# Side-chain substitutions in a minibinder for a response regulator receiver protein

The target was a response regulator receiver protein from Alphaproteobacteria.

Target sequence: MKITPPDPPLKAARIMAVDDEPANLSLVERAFHREGFQDVATFLDARDALAEFAARMPDLVLLDLMMPGVDGYELLESFRRLTPETDYLPILVLTADSTMNARLRALSLGANDVLLKPYDVAEILMRSWVLLDTRRRFKAVSAR

Starting binder sequence: MSKFEKIIEKSGDVAKYFEEIEKLFDELPNMNDEDREKAIEKIMKLQAKIQDELLKEKKKENQ

Predicted starting complex, target first:
């Protein structure tokens, strides 16, 4: 049973996932592929992710804030600095911090949605779908 | 008190927006196509309301 609606144009979207845990990236990559998404890039290293973002911008970023040795909020700000102001590029933040303060901070720094760990793959897919549909709607309005 | 705790205290609506968003996400898998489209639009509007509140507080801090 598919979790996300059939929509081939949205399933062509370019997904970037950044997490220091290989098991999390494998889980996410397999989930997106099973749902029919074809272009999923995973990154263990924040600098590699930023370089790829600058060179070949994704349609959605899944960003783990809780990577050792990396200020996840600073990384979030870096992605936003690379995003053109005219582009609605969704960033879904994954965090273990359940406080409202952490959620609001991520949103104020440019996250479009925040999901608590441990997460269900179905939740990631559904929230990603909503964010991608929002991006499509934003692009349709901007095309005038 | 953090700036985000002040936002929550000044506007009980932010907490309600989050609760409504979460309920909509919980219901999405069981919706037909028409209801799902309406729910997605509602989620987008609620998220925008939260962002508007965050922007208001950011402007106050810059003054």
């Amino acid at each position: 049973m598919k979790i996300t609606p059939p929509d081939p144009p949205l399933k062509a979207a370019r997904i970037m996932a950044v997490d220091d845990e290989p098991a999390n990236l494998s889980l996410v990559e397999r989930a997106f592929h099973r749902e029919g998404f074809q272009d999923v890039a995973t990154f263990l290293d924040a600098r590699d992710a930023l370089a790829e973002f600058a060179a070949r911008m994704p349609d959605l970023v899944l960003l783990d804030l809780m990577m050792p040795g990396v200020d996840g909020y600073e990384l979030l700000e870096s992605f936003r600095r690379l995003t053109p102001e005219t582009d609605y590029l969704p960033i879904l933040v994954l965090t273990a911090d359940s406080t409202m303060n952490a959620r609001l901070r991520a949103l104020s720094l440019g996250a479009n949605d925040v999901l608590l760990k441990p997460y269900d793959v179905a939740e990631i897919l559904m929230r990603s779908w909503v964010l991608l549909d929002t991006r499509r709607r934003f692009k349709a309005v901007s095309a005038r | 008190m953090s700036k985000f705790e002040k936002i929550i205290e000044k506007s009980g609506d932010v907490a309600k927006y989050f609760e409504e968003i979460e309920k909509l996400f919980d219901e999405l898998p069981n919706m037909n196509d028409e209801d799902r489209e309406k729910a997605i639009e509602k989620i987008m509007k609620l998220q925008a309301k939260i962002q508007d509140e965050l922007l208001k507080e950011k402007k106050k801090e810059n003054q």

All structures and changes in binding were computed predictions, not measurements.

## 1. Phe4 to Leu, Phe18 to Lys, Glu22 to Leu

This variant was predicted to be a large regression from the starting design. Binder Phe4 and Phe18 had both lain against target Leu104 and its neighbours, while binder Glu22 had formed a salt bridge with target Arg127. The variant could not be placed reliably on the target. A charge in a largely nonpolar patch and a lost ion pair were plausible causes.

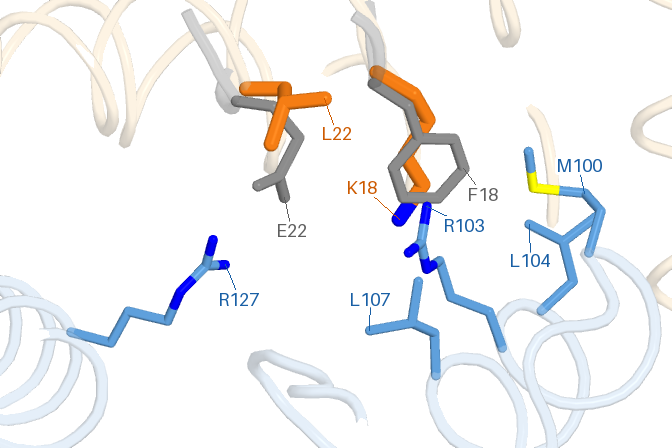
Phe18 to Lys and Glu22 to Leu laid onto the earlier pose near target Met100, Arg103, Leu104, Leu107 and Arg127, with old side chains gray, new ones orange and target residues blue. Throughout, dashed lines are the polar contacts of just the one model drawn; the text follows the consensus of the predictions, so the two can differ.

## 2. Glu22 to Ala, Leu28 to Ile

Introduced into the binder, these substitutions severely compromised predicted affinity. Alanine could not replace the glutamate's salt bridge to target Arg127, and isoleucine, which branches nearer the backbone, may have fitted target Met126 less well than leucine had. No dependable complex emerged to distinguish these explanations.

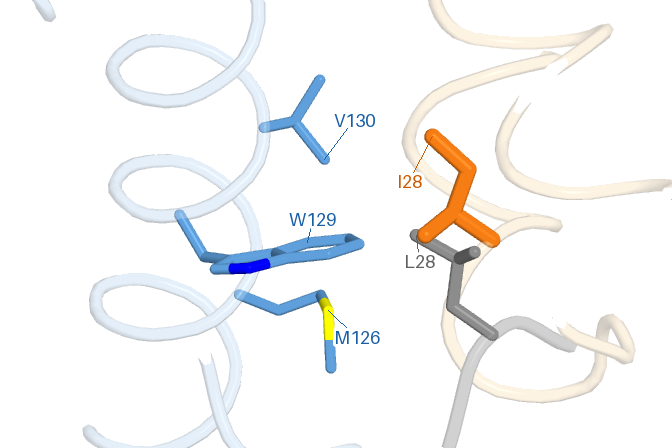
Leu28 to Ile beside target Met126, Trp129 and Val130.

## 3. Phe25 to Trp, Met44 to Tyr

Predicted binding with this pair worsened. Binder Phe25 had rested on target Met126, Arg127 and Val130, and binder Met44 on target Thr134 and Arg137. Both replacements were bulkier and may have crowded the interface, although the variant's position was too uncertain to show this.

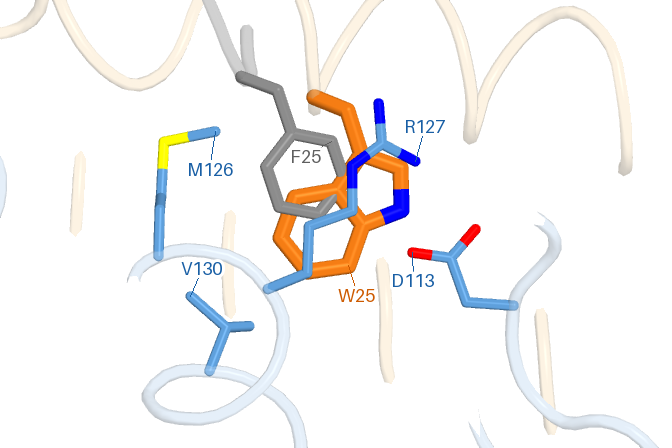
Phe25 to Trp among target Asp113, Met126, Arg127 and Val130.

## 4. Glu5 to Val, Phe25 to Asp

Applied to the working design, still the starting sequence, these substitutions strongly disfavored modelled binding. Binder Glu5 had touched target Asn101, and the variant had no well-defined binding mode. Aspartate at position 25 seemed the likelier problem, since burying a carboxylate against target Met126 and Val130 would strip away its water with little compensation.

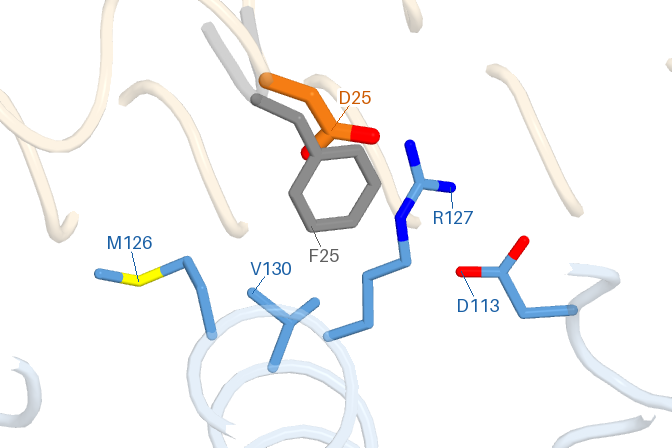
Phe25 to Asp laid onto the earlier pose, with target Asp113, Met126, Arg127 and Val130.

## 5. Phe4 to Tyr, Leu28 to Ile, Glu37 to Gln

The computed result was a regression from the working design. The substitutions added a hydroxyl to the ring beside target Leu104, reshaped the side chain on target Met126 and removed the charge paired with target Arg137. Each was chemically modest, and without a trustworthy structure none could be singled out.

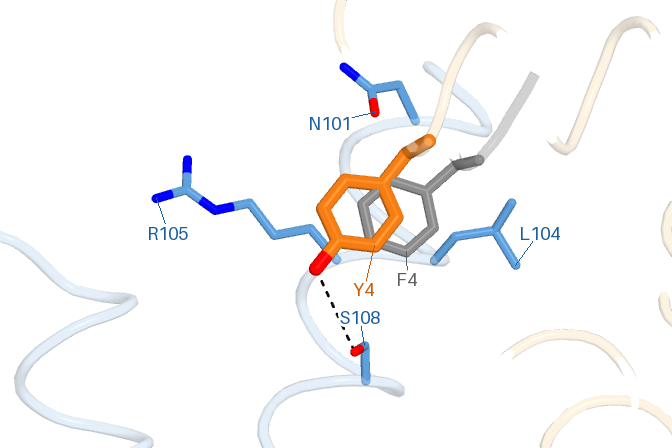
Phe4 to Tyr near target Asn101, Leu104, Arg105 and Ser108.

## 6. Ile8 to Val, Glu22 to Gln

This pair gave a compromised predicted affinity. Valine shortened a side chain that had reached target Met100 and Leu104, while glutamine kept the glutamate's shape without its charge. The new contacts were unresolved, but the loss was consistent with variants 1 and 2, which also gave up the salt bridge to target Arg127.

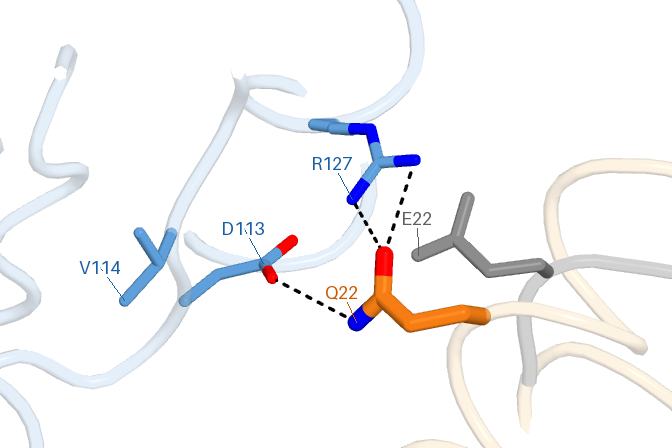
Glu22 to Gln near target Asp113, Val114 and Arg127.

## 7. Glu5 to Met, Phe25 to Leu, Ile40 to Lys

Modelled binding with these substitutions worsened sharply. Binder Phe25 and Ile40 had both covered target Val130, while binder Glu5 had met target Asn101. No reliable arrangement was found for the variant. Losing the ring and adding a charge nearby may have spoiled the hydrophobic cluster around that valine.

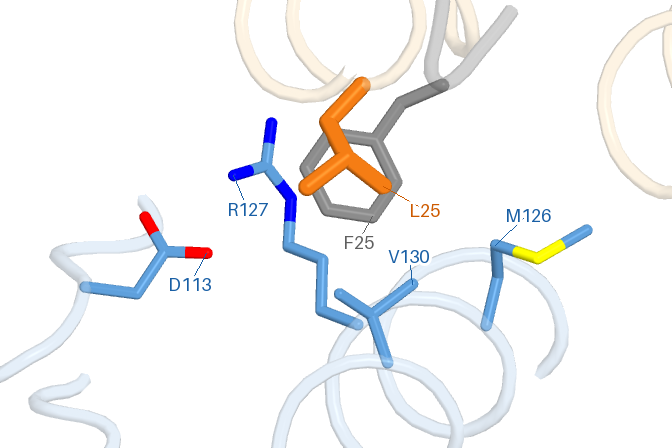
Phe25 to Leu among target Asp113, Met126, Arg127 and Val130.

## 8. Phe4 to Glu, Asp13 to Glu, Met44 to Gln

Applied together, these substitutions favored predicted binding, and the variant became the working design. Where methionine had simply leaned on target Thr134 and Arg137, binder Gln44 lay against target Val130 and hydrogen-bonded to its backbone and to target Asp133 and Thr134. An amide can both donate and accept hydrogen bonds, which probably suited this polar site, though its effect was not isolated. Binder Glu4 gave up the phenylalanine's contacts, and position 13 had no lasting contact before or after.

The binder also shifted. Its Ala15 met target Met100, its Phe18 exchanged target Leu104 for Val114, and its Glu22 approached the like charge of target Asp113. Binder Ser2 lost its hydrogen bond to target Asn101, and binder Ile8 left target Met100.

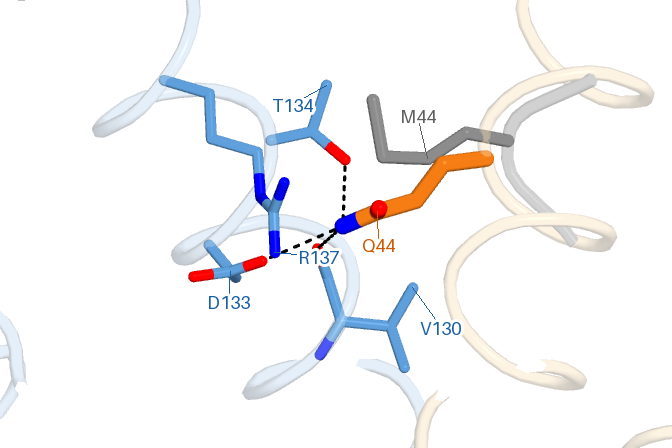
Met44 to Gln with target Val130, Asp133, Thr134 and Arg137.

## 9. Phe18 to Lys, Lys58 to Tyr

The prediction was a large regression from the new working design. Binder Phe18 had sat against target Arg103, Leu107 and Val114, whereas binder Lys58 had only grazed target Ser108. The variant's placement was uncertain, but the resemblance to variant 1 suggested that lysine was poorly tolerated among nonpolar residues and beside an arginine.

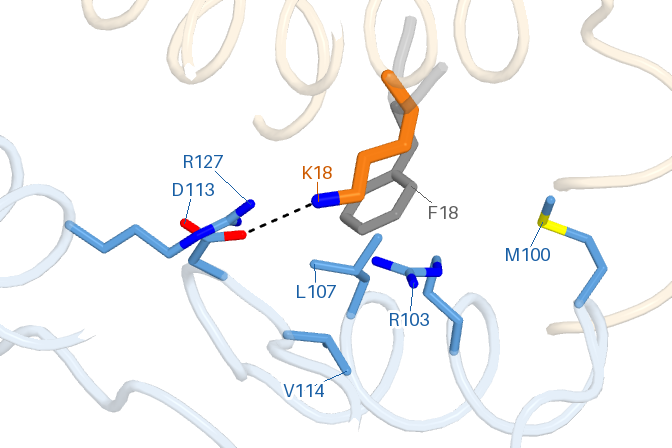
Phe18 to Lys near target Met100, Arg103, Leu107 and Val114.

## 10. Phe18 to Tyr, Lys59 to Leu

Introduced into the binder, this pair left predicted affinity roughly conserved and was not kept. Binder Tyr18 retained target Arg103 and Leu107, reached target Met100 and hydrogen-bonded to the backbone of target Val114. The new bond may only have repaid the cost of desolvating the hydroxyl. Binder position 59 made no persistent contact in either form.

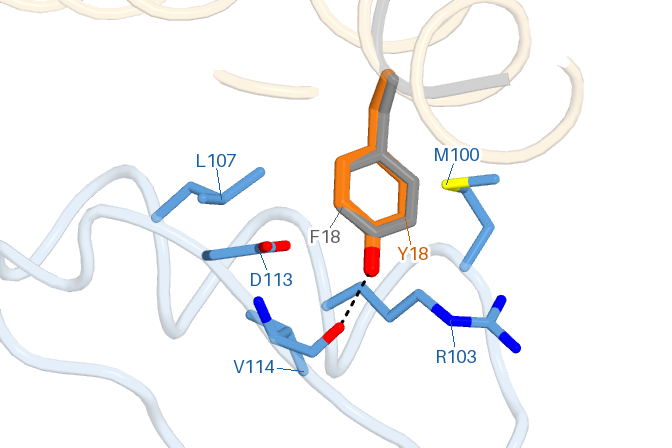
Phe18 to Tyr near target Met100, Arg103, Leu107 and Val114.

## 11. Ala15 to Phe, Glu37 to Asp

Computed binding with these substitutions held, and the working design stayed as it was. Binder Phe15 touched target Met100, as alanine had, and neither acid at position 37 engaged the target steadily. Binder Phe18 traded target Val114 for Leu104, and binder Ile40 gained target Trp129, with no evident net benefit.

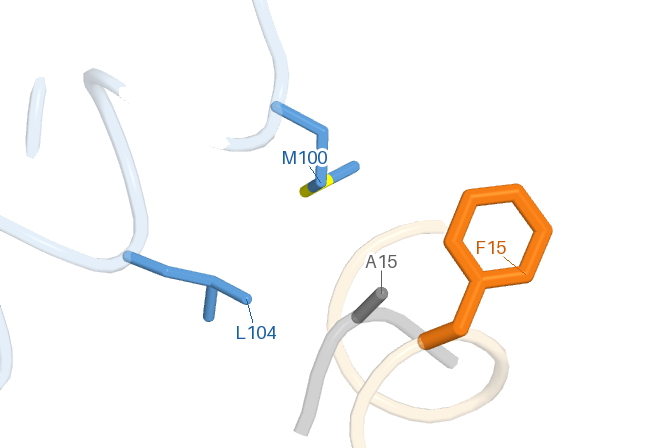
Ala15 to Phe beside target Met100 and Leu104.

## 12. Gly12 to Pro, Glu41 to Arg

Applied to the working design, this pair favored predicted binding and was carried forward. Binder Glu41 had only brushed target Arg137, whereas arginine formed a salt bridge with target Asp133, despite lying near the positive Arg137. Binder position 12 had no stable contact either way, though proline may have stiffened the backbone there. Either substitution could have supplied the gain.

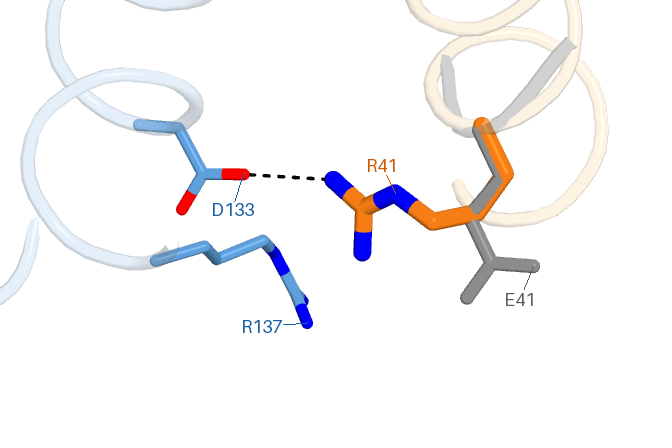
Glu41 to Arg with target Asp133 and Arg137.

## 13. Ile8 to Leu, Glu9 to Gln

This variant showed essentially no predicted change from the working design and was set aside. Binder Leu8 settled against target Leu104, which isoleucine had scarcely reached, and binder Pro29 gained a contact with target Met1. Position 9 remained unengaged. The added packing was apparently of little consequence.

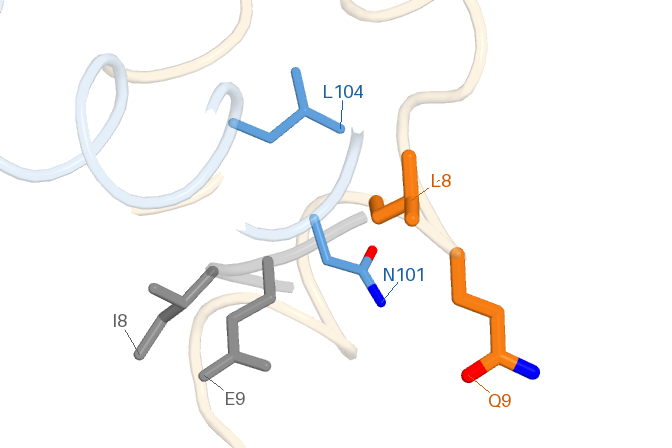
Ile8 to Leu and Glu9 to Gln near target Asn101 and Leu104, with the old binder laid onto the new pose.

## 14. Glu5 to Asp, Phe18 to Leu, Phe25 to Tyr

Introduced together, these substitutions improved predicted affinity and entered the working design. Binder Leu18 kept the contacts with target Arg103 and Leu107 and added Leu104, suggesting that this site needed hydrophobicity more than a ring. Binder Tyr25 covered target Met126, Arg127 and Val130 just as phenylalanine had, and position 5 had no steady partner. Binder Glu37 also regained its salt bridge to target Arg137. The individual contributions could not be separated.

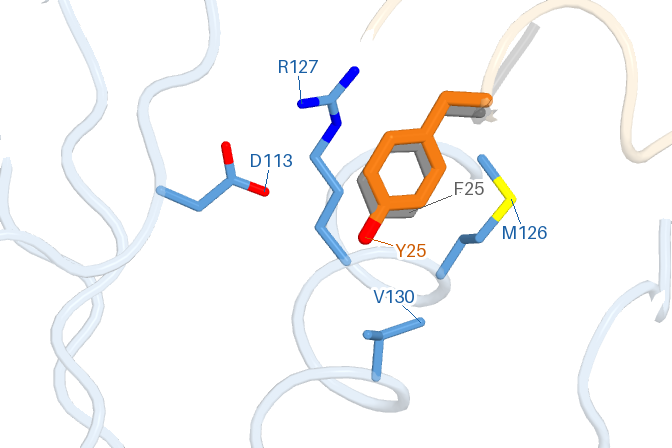
Phe25 to Tyr among target Asp113, Met126, Arg127 and Val130.

## 15. Tyr17 to Trp, Leu54 to Val

Modelled binding with this pair held, and neither substitution was retained. The shorter binder Val54 kept target Ser108 but lost Leu107, while neither ring at position 17 made a lasting contact. Binder Ile8 and Val14 also parted from target Asn101 and Leu104, respectively. This part of the interface appeared to tolerate some loosening.

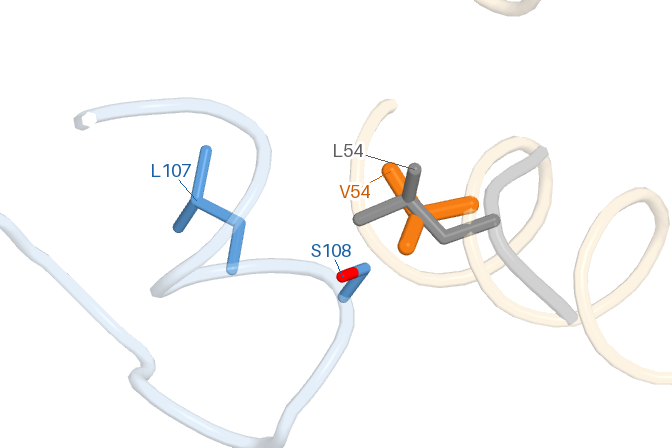
Leu54 to Val beside target Leu107 and Ser108.

## 16. Ile40 to Val, Leu55 to Gln

Applied to the working design, these substitutions were about neutral for predicted binding and were not adopted. Binder Val40 preserved the contact with target Val130 and added Trp129, so a smaller nonpolar residue seemed adequate. Position 55 stayed out of steady contact, and the salt bridge from binder Glu37 to target Arg137 disappeared without an evident penalty.

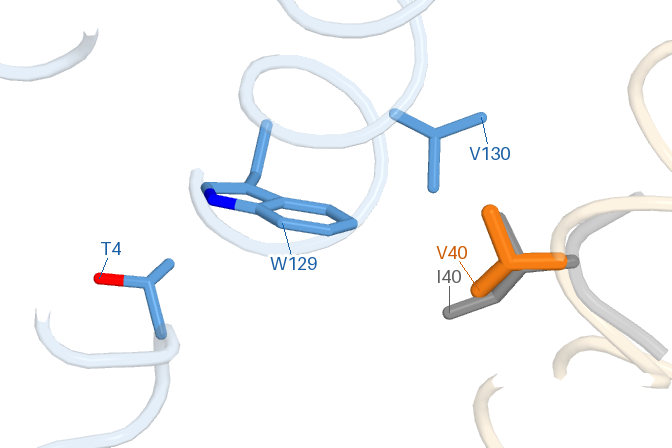
Ile40 to Val near target Thr4, Trp129 and Val130.

## 17. Pro29 to Tyr, Gln44 to Trp

The computed outcome was a large regression from the working design. Binder Trp44 rested on target Thr134 but lost the glutamine's hydrogen bonds. Binder Tyr29 only skimmed target Ile3, where proline had lain against target Met1. Binder Arg36 gained target Trp129, while binder Gln51 lost its hydrogen bond to the backbone of target Ala111. The lost polar network was the likeliest cause, though position 29 may have contributed.

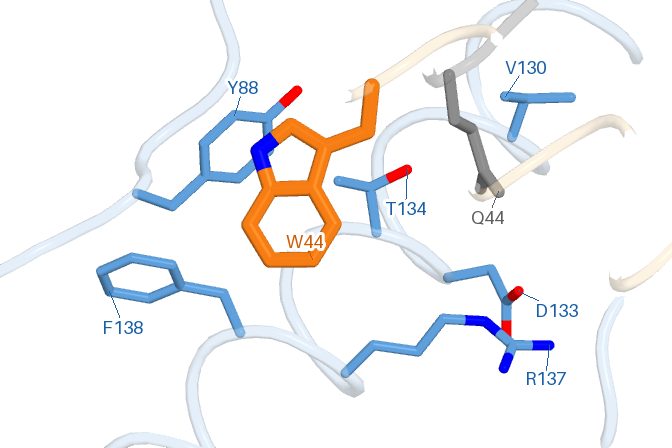
Gln44 to Trp among target Val130, Asp133, Thr134 and Arg137.

## The final design and the target's preferences

Variant 14 was the best design overall, with a confidently modelled interface and predicted binding far better than at the start. It combined the substitutions of variants 8, 12 and 14.

Final binder sequence: MSKEDKIIEKSPEVAKYLEEIEKLYDELPNMNDEDREKAIRKIQKLQAKIQDELLKEKKKENQ

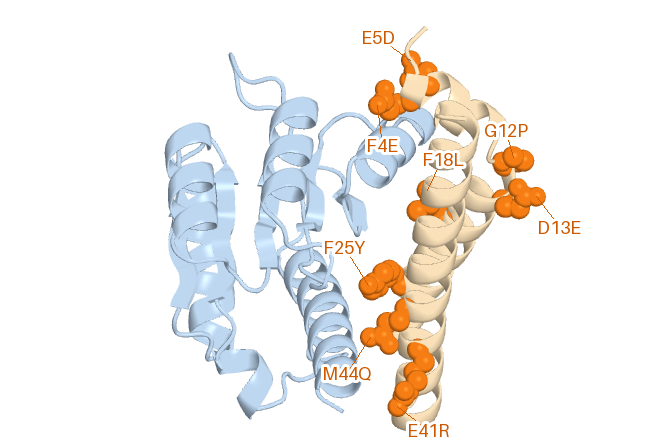
The final complex, with the target pale blue, the binder pale orange and side chains that differ from the start as orange spheres.

The predictions favored nonpolar cover for two target patches. Around target Leu104 and Leu107, the best design used leucine at binder position 18, supported by Ile8, Val14 and Leu54. Around target Met126 and Val130, the better designs had tyrosine or phenylalanine at binder position 25, leucine at 28, and isoleucine or valine at 40.

Beside these patches, the predictions favored matched polar groups: binder Gln44 for target Asp133, Thr134 and the Val130 backbone, and binder Glu22 for target Arg127. Binder Gln51 bonded to the target backbone but was never varied. Binder Arg41 accompanied a gain, although its salt bridge was absent from the final model.

The changes to avoid, on these predictions, were lysine at binder position 18 or 40, aspartate, leucine or tryptophan at 25, loss of the acid at 22, and a large aromatic residue at 44. Because every variant combined substitutions, each of these preferences remained an inference.